# Editing a minibinder against a DUF1508 domain-containing protein

The target is a DUF1508 domain-containing protein from a Gemmatimonadota bacterium.

Target sequence: MNPVAYKGFAITPRTFQIHGSGRWTLDLLIGRNRRLRAFSGPNTYSTQEAAIIGCCEFGRRIIDGQVQHYPVDDLP

Starting binder sequence: MSIYLDERLKRELIEAFKRIAREEGVDSPELRSFLRTVEYIVYESIFLESVLRQLEIQYEYLDDPDVKRVLGRLINRIRRRLQ

A model of the two together, with the target as the first chain:
């Protein structure tokens, strides 16, 4: 999946399909300066496309500091 | 807690799942189908913690009790390694 640039970070969706359900997970990488951190959330989505959009939205929220307990201060 | 998944560790996780299945006496089409999902998660992940979280989600949605039993043992093994 192609990364999306946001405020100097790269957000890469990493959604997986849940076996037998057809739903897709919220999973992503956020990177800057050749360092990566993985994040996941409780949401699932009915399509891969919706999951990709959701990953990007969640990634932007993490970078903006709008998601409790997901700081990015260890990414230089 | 962030353990990088190199190719050796990826193979170890898959073989552990298969060994657990043999130990539990589970050899079904359902298990073989689910093994493909485990392989995809393991080989596409960068960190062991990501594999754990994805397998825990899979566990929540599984209906087959034999497959859940095998997966649960793999999950517990991964949790211990991340301690």
């Amino acid at each position: 999946m192609n990364p999306v640039a946001y405020k100097g970070f790269a957000i890469t969706p990493r959604t997986f399909q849940i076996h037998g359900s057809g739903r897709w997970t919220l999973d992503l990488l956020i990177g800057r300066n050749r360092r990566l951190r993985a994040f996941s959330g409780p949401n699932t989505y009915s399509t891969q496309e919706a999951a990709i959009i959701g990953c990007c939205e969640f990634g932007r929220r993490i970078i903006d500091g709008q998601v409790q307990h997901y700081p990015v201060d260890d990414l230089p | 807690m962030s353990i990088y998944l190199d190719e050796r560790l990826k193979r170890e996780l898959i073989e552990a799942f298969k060994r657990i299945a043999r130990e539990e006496g589970v050899d079904s089409p359902e298990l073989r189908s689910f093994l493909r999902t485990v392989e995809y998660i393991v080989y596409e992940s960068i960190f062991l913690e990501s594999v754990l979280r994805q397998l825990e989600i899979q566990y929540e949605y599984l209906d087959d009790p034999d497959v859940k039993r095998v997966l649960g043992r793999l999950i517990n093994r991964i949790r211990r390694r991340l301690q």

All structures here are modeled, so every effect on binding is a prediction rather than a measurement.

## Trial 1: I46V

Binder loop residue I46 grazes target L29 and L36. What is the expected effect of shortening it to valine?

Result: It is expected to enhance binding over the starting design, and this variant becomes the reference, the design that further edits build on and are compared with. V46 lightly touches target R14 and L29, while binder Q54 loses its hydrogen bond to target D27. A smaller side chain may settle more easily here, but the contacts do not explain the gain.

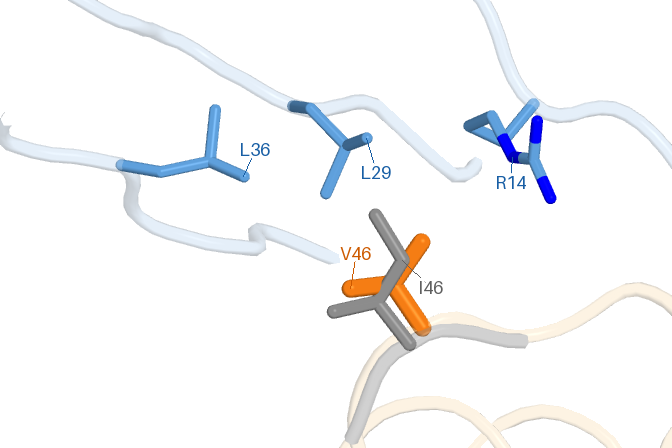
I46V beside target R14, L29 and L36, with the old side chain gray, the new one orange and target residues blue. These views use one predicted model apiece and draw its polar contacts as dashes; the description keeps to bonds found in a majority of the models.

## Trial 2: F34A, Y40H, R53E

In binder helix 2, F34 rests against target H19 and Y40 against target F16. In helix 3, R53 meets target S40. Would skipping this combination mean missing a better binder?

Result: No, predicted binding declines sharply, and the reference stays. No reliable bound arrangement emerges. The edits remove one ring, shrink another and reverse a charge, and this trial cannot separate their effects.

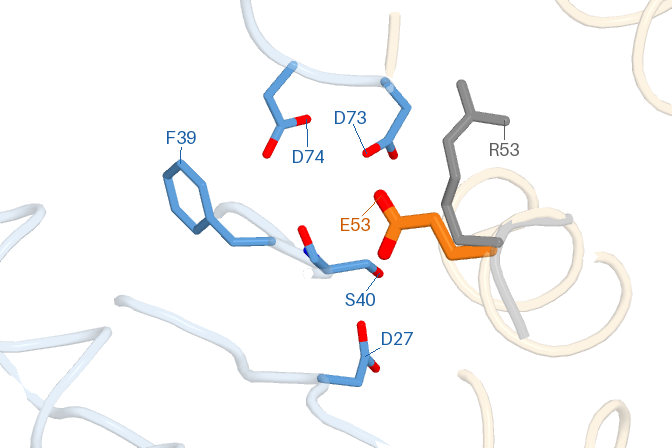
R53E, overlaid on the reference pose, near target D27, F39, S40, D73 and D74.

## Trial 3: Q54H

Binder Q54, in helix 3, lies against target F16 and T25 and hydrogen-bonds to T25. What would histidine do to target engagement?

Result: Weaker engagement is predicted, so Q54 stays. H54 still meets target F16 but trades its contact and hydrogen bond with T25 for ones with D27. Binder F47 also loses its packing against target L29. The rigid ring may fit this spot less well than glutamine's flexible amide.

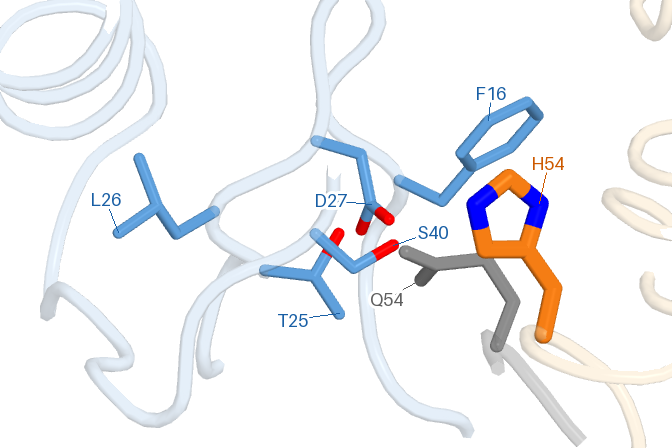
Q54H among target F16, T25, L26, D27 and S40.

## Trial 4: F34Y

This edit adds a hydroxyl to the helix 2 ring that contacts target H19. What is the binding outcome?

Result: A large predicted reduction, and F34 is retained. The variant cannot be placed on the target with confidence. The site may lack room for the hydroxyl or disfavor its polarity.

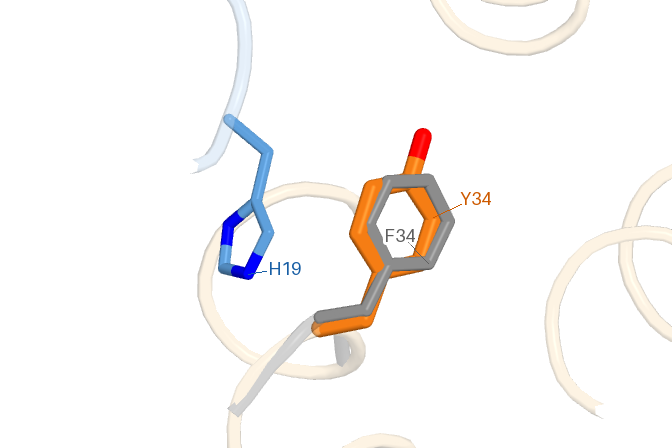
F34Y, overlaid on the reference pose, beside target H19.

## Trial 5: F34D

Here a short, negatively charged side chain replaces the binder's ring beside target H19. Is that harmful or helpful?

Result: Very harmful, according to the prediction, and the edit is discarded. No dependable complex is modeled. Aspartate offers little nonpolar surface to lay against histidine, and together with F34Y this suggests a preference for an unsubstituted nonpolar ring.

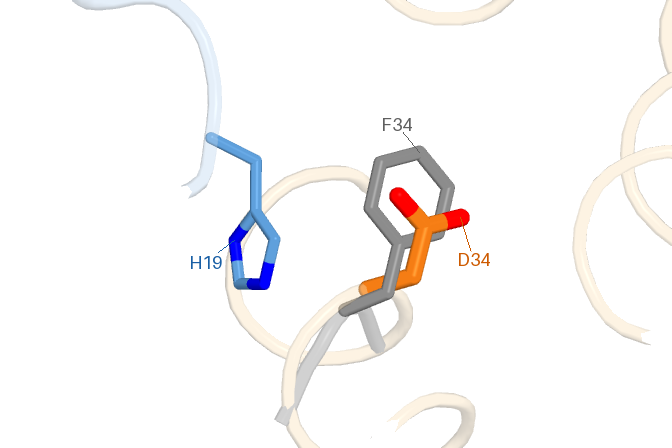
F34D, overlaid on the reference pose, beside target H19.

## Trial 6: Y61F

Binder Y61, in helix 3, leans on target I18. How is removing its hydroxyl expected to affect binding?

Result: It is expected to have essentially no effect, so the reference keeps Y61. F61 still sits against target I18, which suggests that the ring supplies the useful contact.

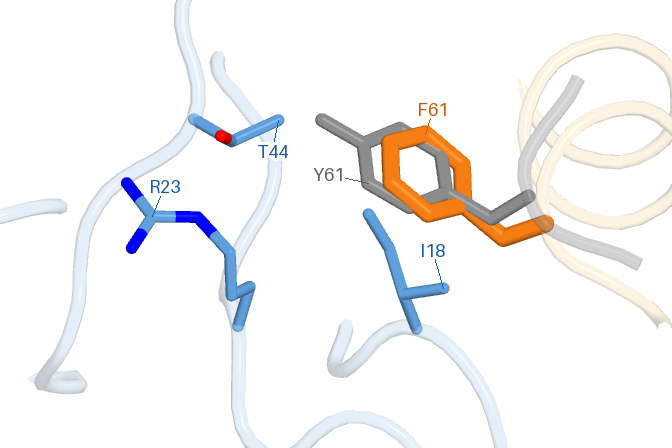
Y61F with target I18, R23 and T44.

## Trial 7: F34L, Q54H, Q58S

Binder F34 contacts target H19, and binder Q54 contacts target F16 and T25. Q58, in helix 3, touches target I18 and hydrogen-bonds to the backbone of target Q17 and H19. Would leaving this trio out cost us a better binder?

Result: No, it is predicted to bind far worse, and the reference stands. Its position on the target is uncertain. Q54H is already unfavorable alone; losing the ring at 34 or the reach at 58 may add to the damage, but neither is isolated.

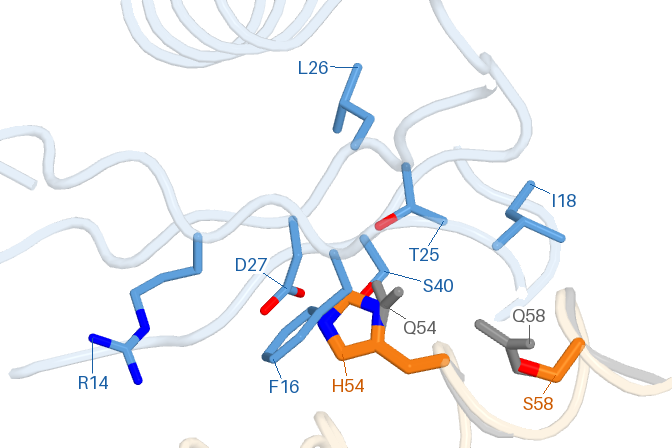
Q54H and Q58S, overlaid on the reference pose, with target residues including F16, I18, T25 and D27.

## Trial 8: R53E

Binder R53 sits against target S40 from helix 3. What follows for engagement when only its charge-reversing edit is made?

Result: Much weaker engagement is predicted, and R53 stays. No trustworthy binding geometry is found. Target D73 and D74 lie nearby, so glutamate may turn an attraction into a repulsion. This edit would suffice to explain trial 2, though its companions there may also do harm.

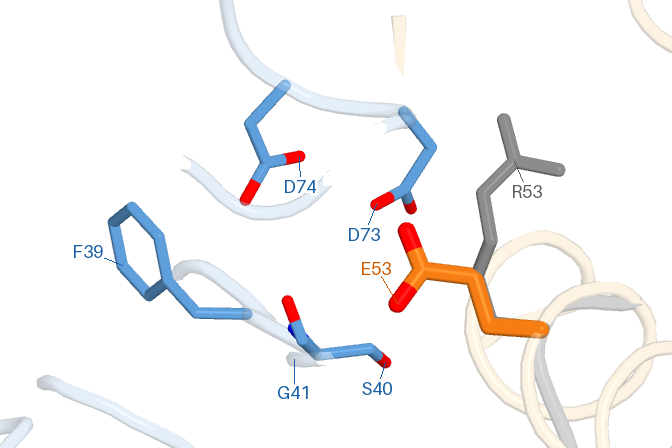
R53E, overlaid on the reference pose, near target F39, S40, G41, D73 and D74.

## Trial 9: T37N

Binder T37, in helix 2, both touches target H19 and hydrogen-bonds to it. How does binding fare with asparagine?

Result: A steep computed reduction, so T37 remains. The modeled complex is too uncertain to assign contacts. Asparagine can also form hydrogen bonds, but its amide probably cannot reproduce the placement of threonine's hydroxyl and methyl groups.

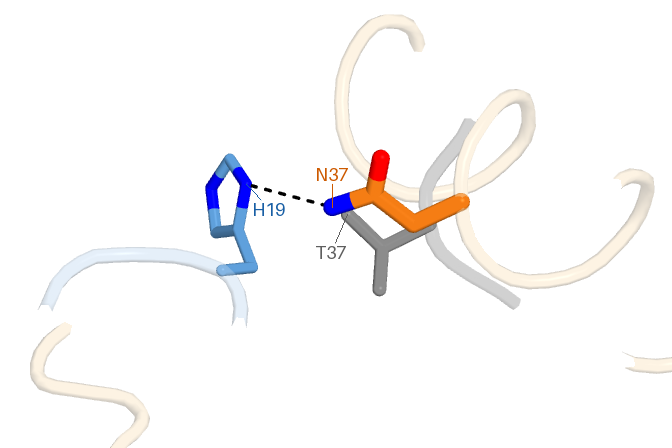
T37N beside target H19.

## Trial 10: F34W

Tryptophan enlarges the binder's aromatic group next to target H19. Does it help or harm?

Result: It is predicted to harm binding greatly, and the reference is unchanged. Again the binder has no convincing placement. Since tyrosine also fares badly, aromatic character alone seems insufficient, and phenylalanine's size and shape probably matter.

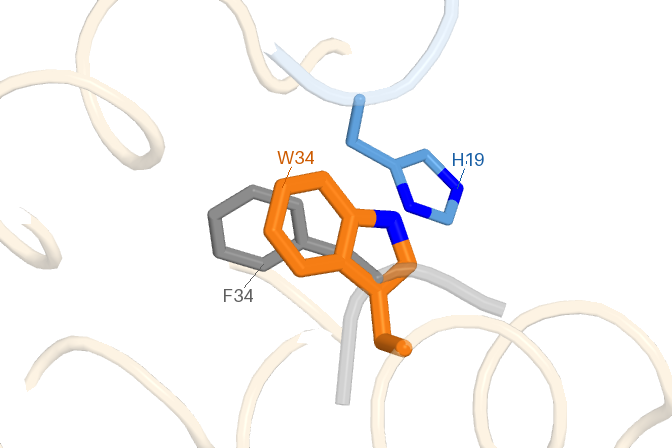
F34W beside target H19.

## Trial 11: E44I, S45G, E49P

Binder E44, in helix 2, makes a backbone hydrogen bond with target R14 and rests on target F16. Loop residue S45 brushes the same pair, and E49, in helix 3, skims target A38. What effect is expected from the three edits together?

Result: They are expected to diminish binding severely, and none is kept. There is no reliable pose to inspect. Glycine loosens a backbone while proline restricts it, so the turn between the helices may be distorted, but no single edit can be blamed.

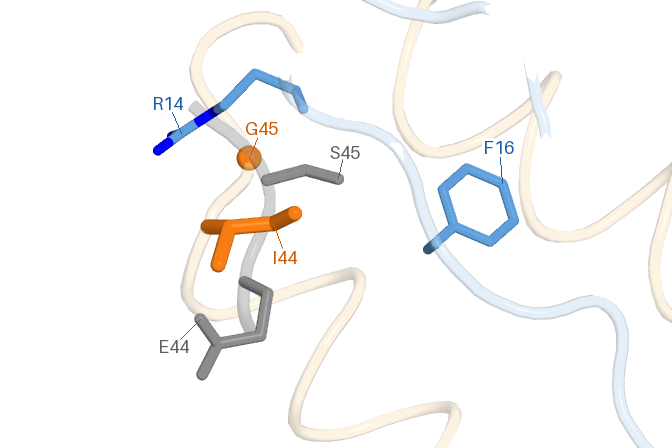
E44I and S45G with target R14 and F16.

## Trial 12: R53S

Small, neutral serine replaces the binder arginine that meets target S40. Would passing over this edit mean overlooking a better binder?

Result: No, modeled binding falls a long way, and R53 is retained. The bound arrangement is again uncertain. Serine adds no negative charge, so repulsion alone cannot explain both R53 variants. More likely, arginine's reach, its positive charge or both are needed.

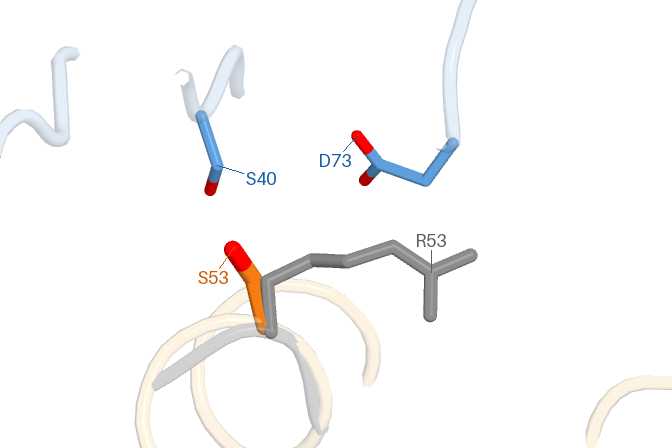
R53S, overlaid on the reference pose, near target S40 and D73.

## Trial 13: Y40K

Binder Y40, in helix 2, lies against target F16. What consequence would a flexible, positively charged lysine have for engagement?

Result: Stronger engagement is predicted, and Y40K joins I46V in the reference. K40 makes only glancing contact with target F16, so a ring is apparently dispensable here. The contacts do not account for the improvement.

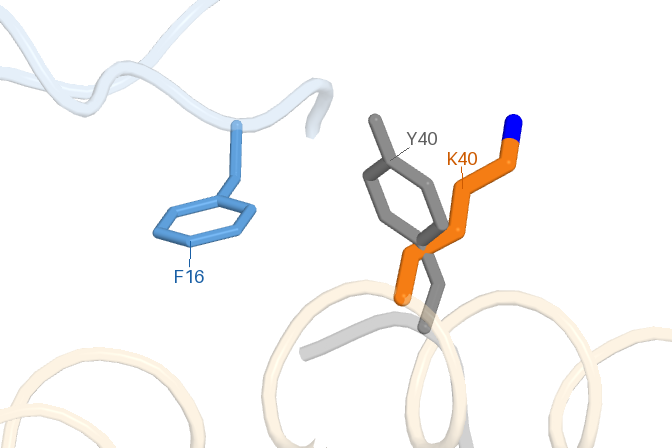
Y40K beside target F16.

## Trial 14: R36G

Binder R36, in helix 2, has no lasting contact with the target. What is the binding outcome of removing its side chain?

Result: No meaningful predicted shift, and R36 stays. G36 makes no stable contact either, and glycine's tendency to weaken helices has no evident cost in this comparison.

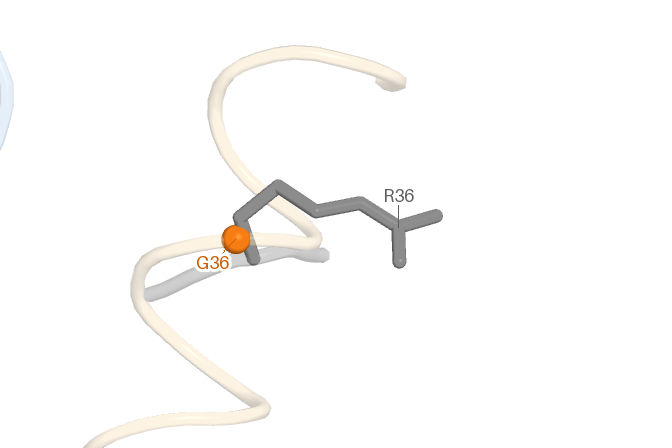
R36G, with no target residue close enough to draw.

## Trial 15: R77E

Binder R77, in helix 4, does not consistently touch the target. Is reversing its charge harmful or helpful?

Result: Neither, by the prediction, and the edit is not carried forward. E77 also stays off the interface. The contrast with R53E suggests that where a charge sits matters more than the binder's net charge.

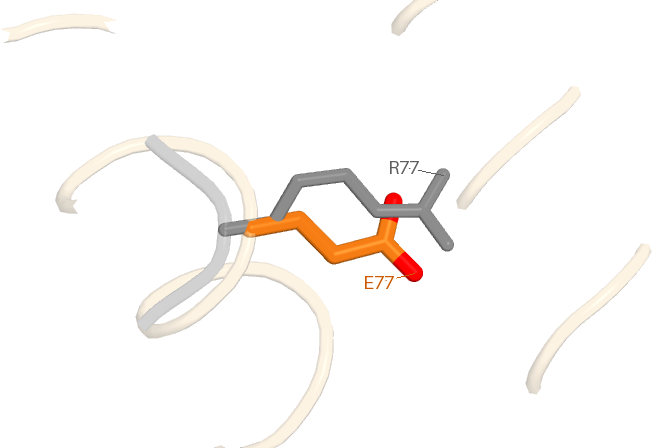
R77E, with no target residue close enough to draw.

## Trial 16: Y43R, L55F, Q58N

Binder Y43 in helix 2 and L55 in helix 3 have no persistent target contacts. Binder Q58 touches target I18 and hydrogen-bonds to the backbone of target Q17 and H19. What is the expected effect of this combination?

Result: It is expected to enhance binding, and all three edits enter the reference. R43 and F55 still lack stable target contacts, while N58 keeps only the bond to the target H19 backbone. Binder Q54 regains its hydrogen bond to target D27, binder Y61 gains contact with target S21, and binder F47 loses its packing against target A38. Helix 3 may sit a little differently, but the credit cannot go to any one edit.

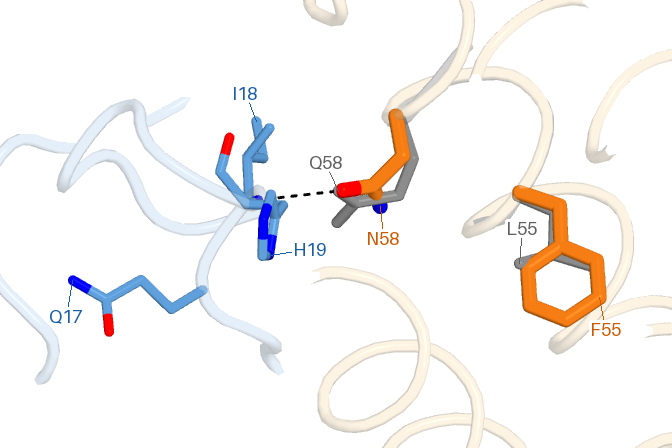
Q58N and L55F with target Q17, I18 and H19.

## The best design

The best design carries I46V, Y40K, Y43R, L55F and Q58N. It is predicted to bind far better than the start, with a confidently modeled interface.

Final binder sequence: MSIYLDERLKRELIEAFKRIAREEGVDSPELRSFLRTVEKIVRESVFLESVLRQFEINYEYLDDPDVKRVLGRLINRIRRRLQ

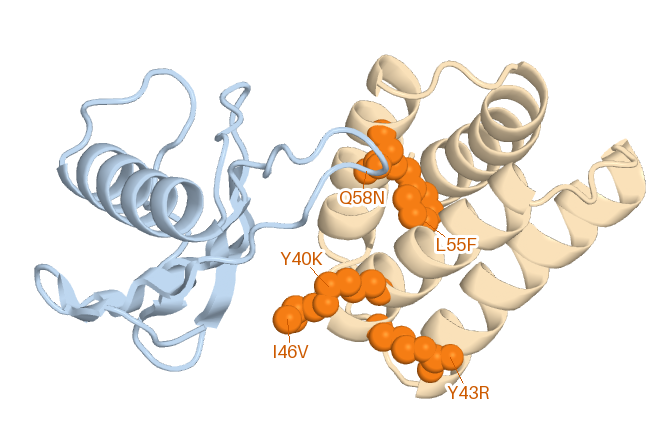
The final complex, with the target pale blue, the binder pale orange and side chains that differ from the start as orange spheres.

## What does this target want from a binder?

At target H19, the predictions favor phenylalanine at binder position 34 and threonine at 37. Around target F16, the best design packs I41, E44 and Q54, with E44 also making a backbone hydrogen bond to target R14. Nearby, lysine is favored over tyrosine at binder position 40. The binder's nonpolar loop pair, V46 and F47, covers target L29 and L36, with valine preferred to isoleucine.

Along helix 3, the predictions favor arginine at 53, beside target S40 and its acidic neighbors, and glutamine at 54, which bonds to target T25 and D27. Binder I57 and an aromatic ring at 61 cover target I18. An amide at 58 reaches the target H19 backbone, although asparagine is supported only in combination.

The predictions argue against tyrosine, tryptophan or aspartate at binder position 34, asparagine at 37, glutamate or serine at 53, histidine at 54, and the combination of E44I, S45G and E49P. The edits at 36 and 77, away from the interface, bring no predicted benefit.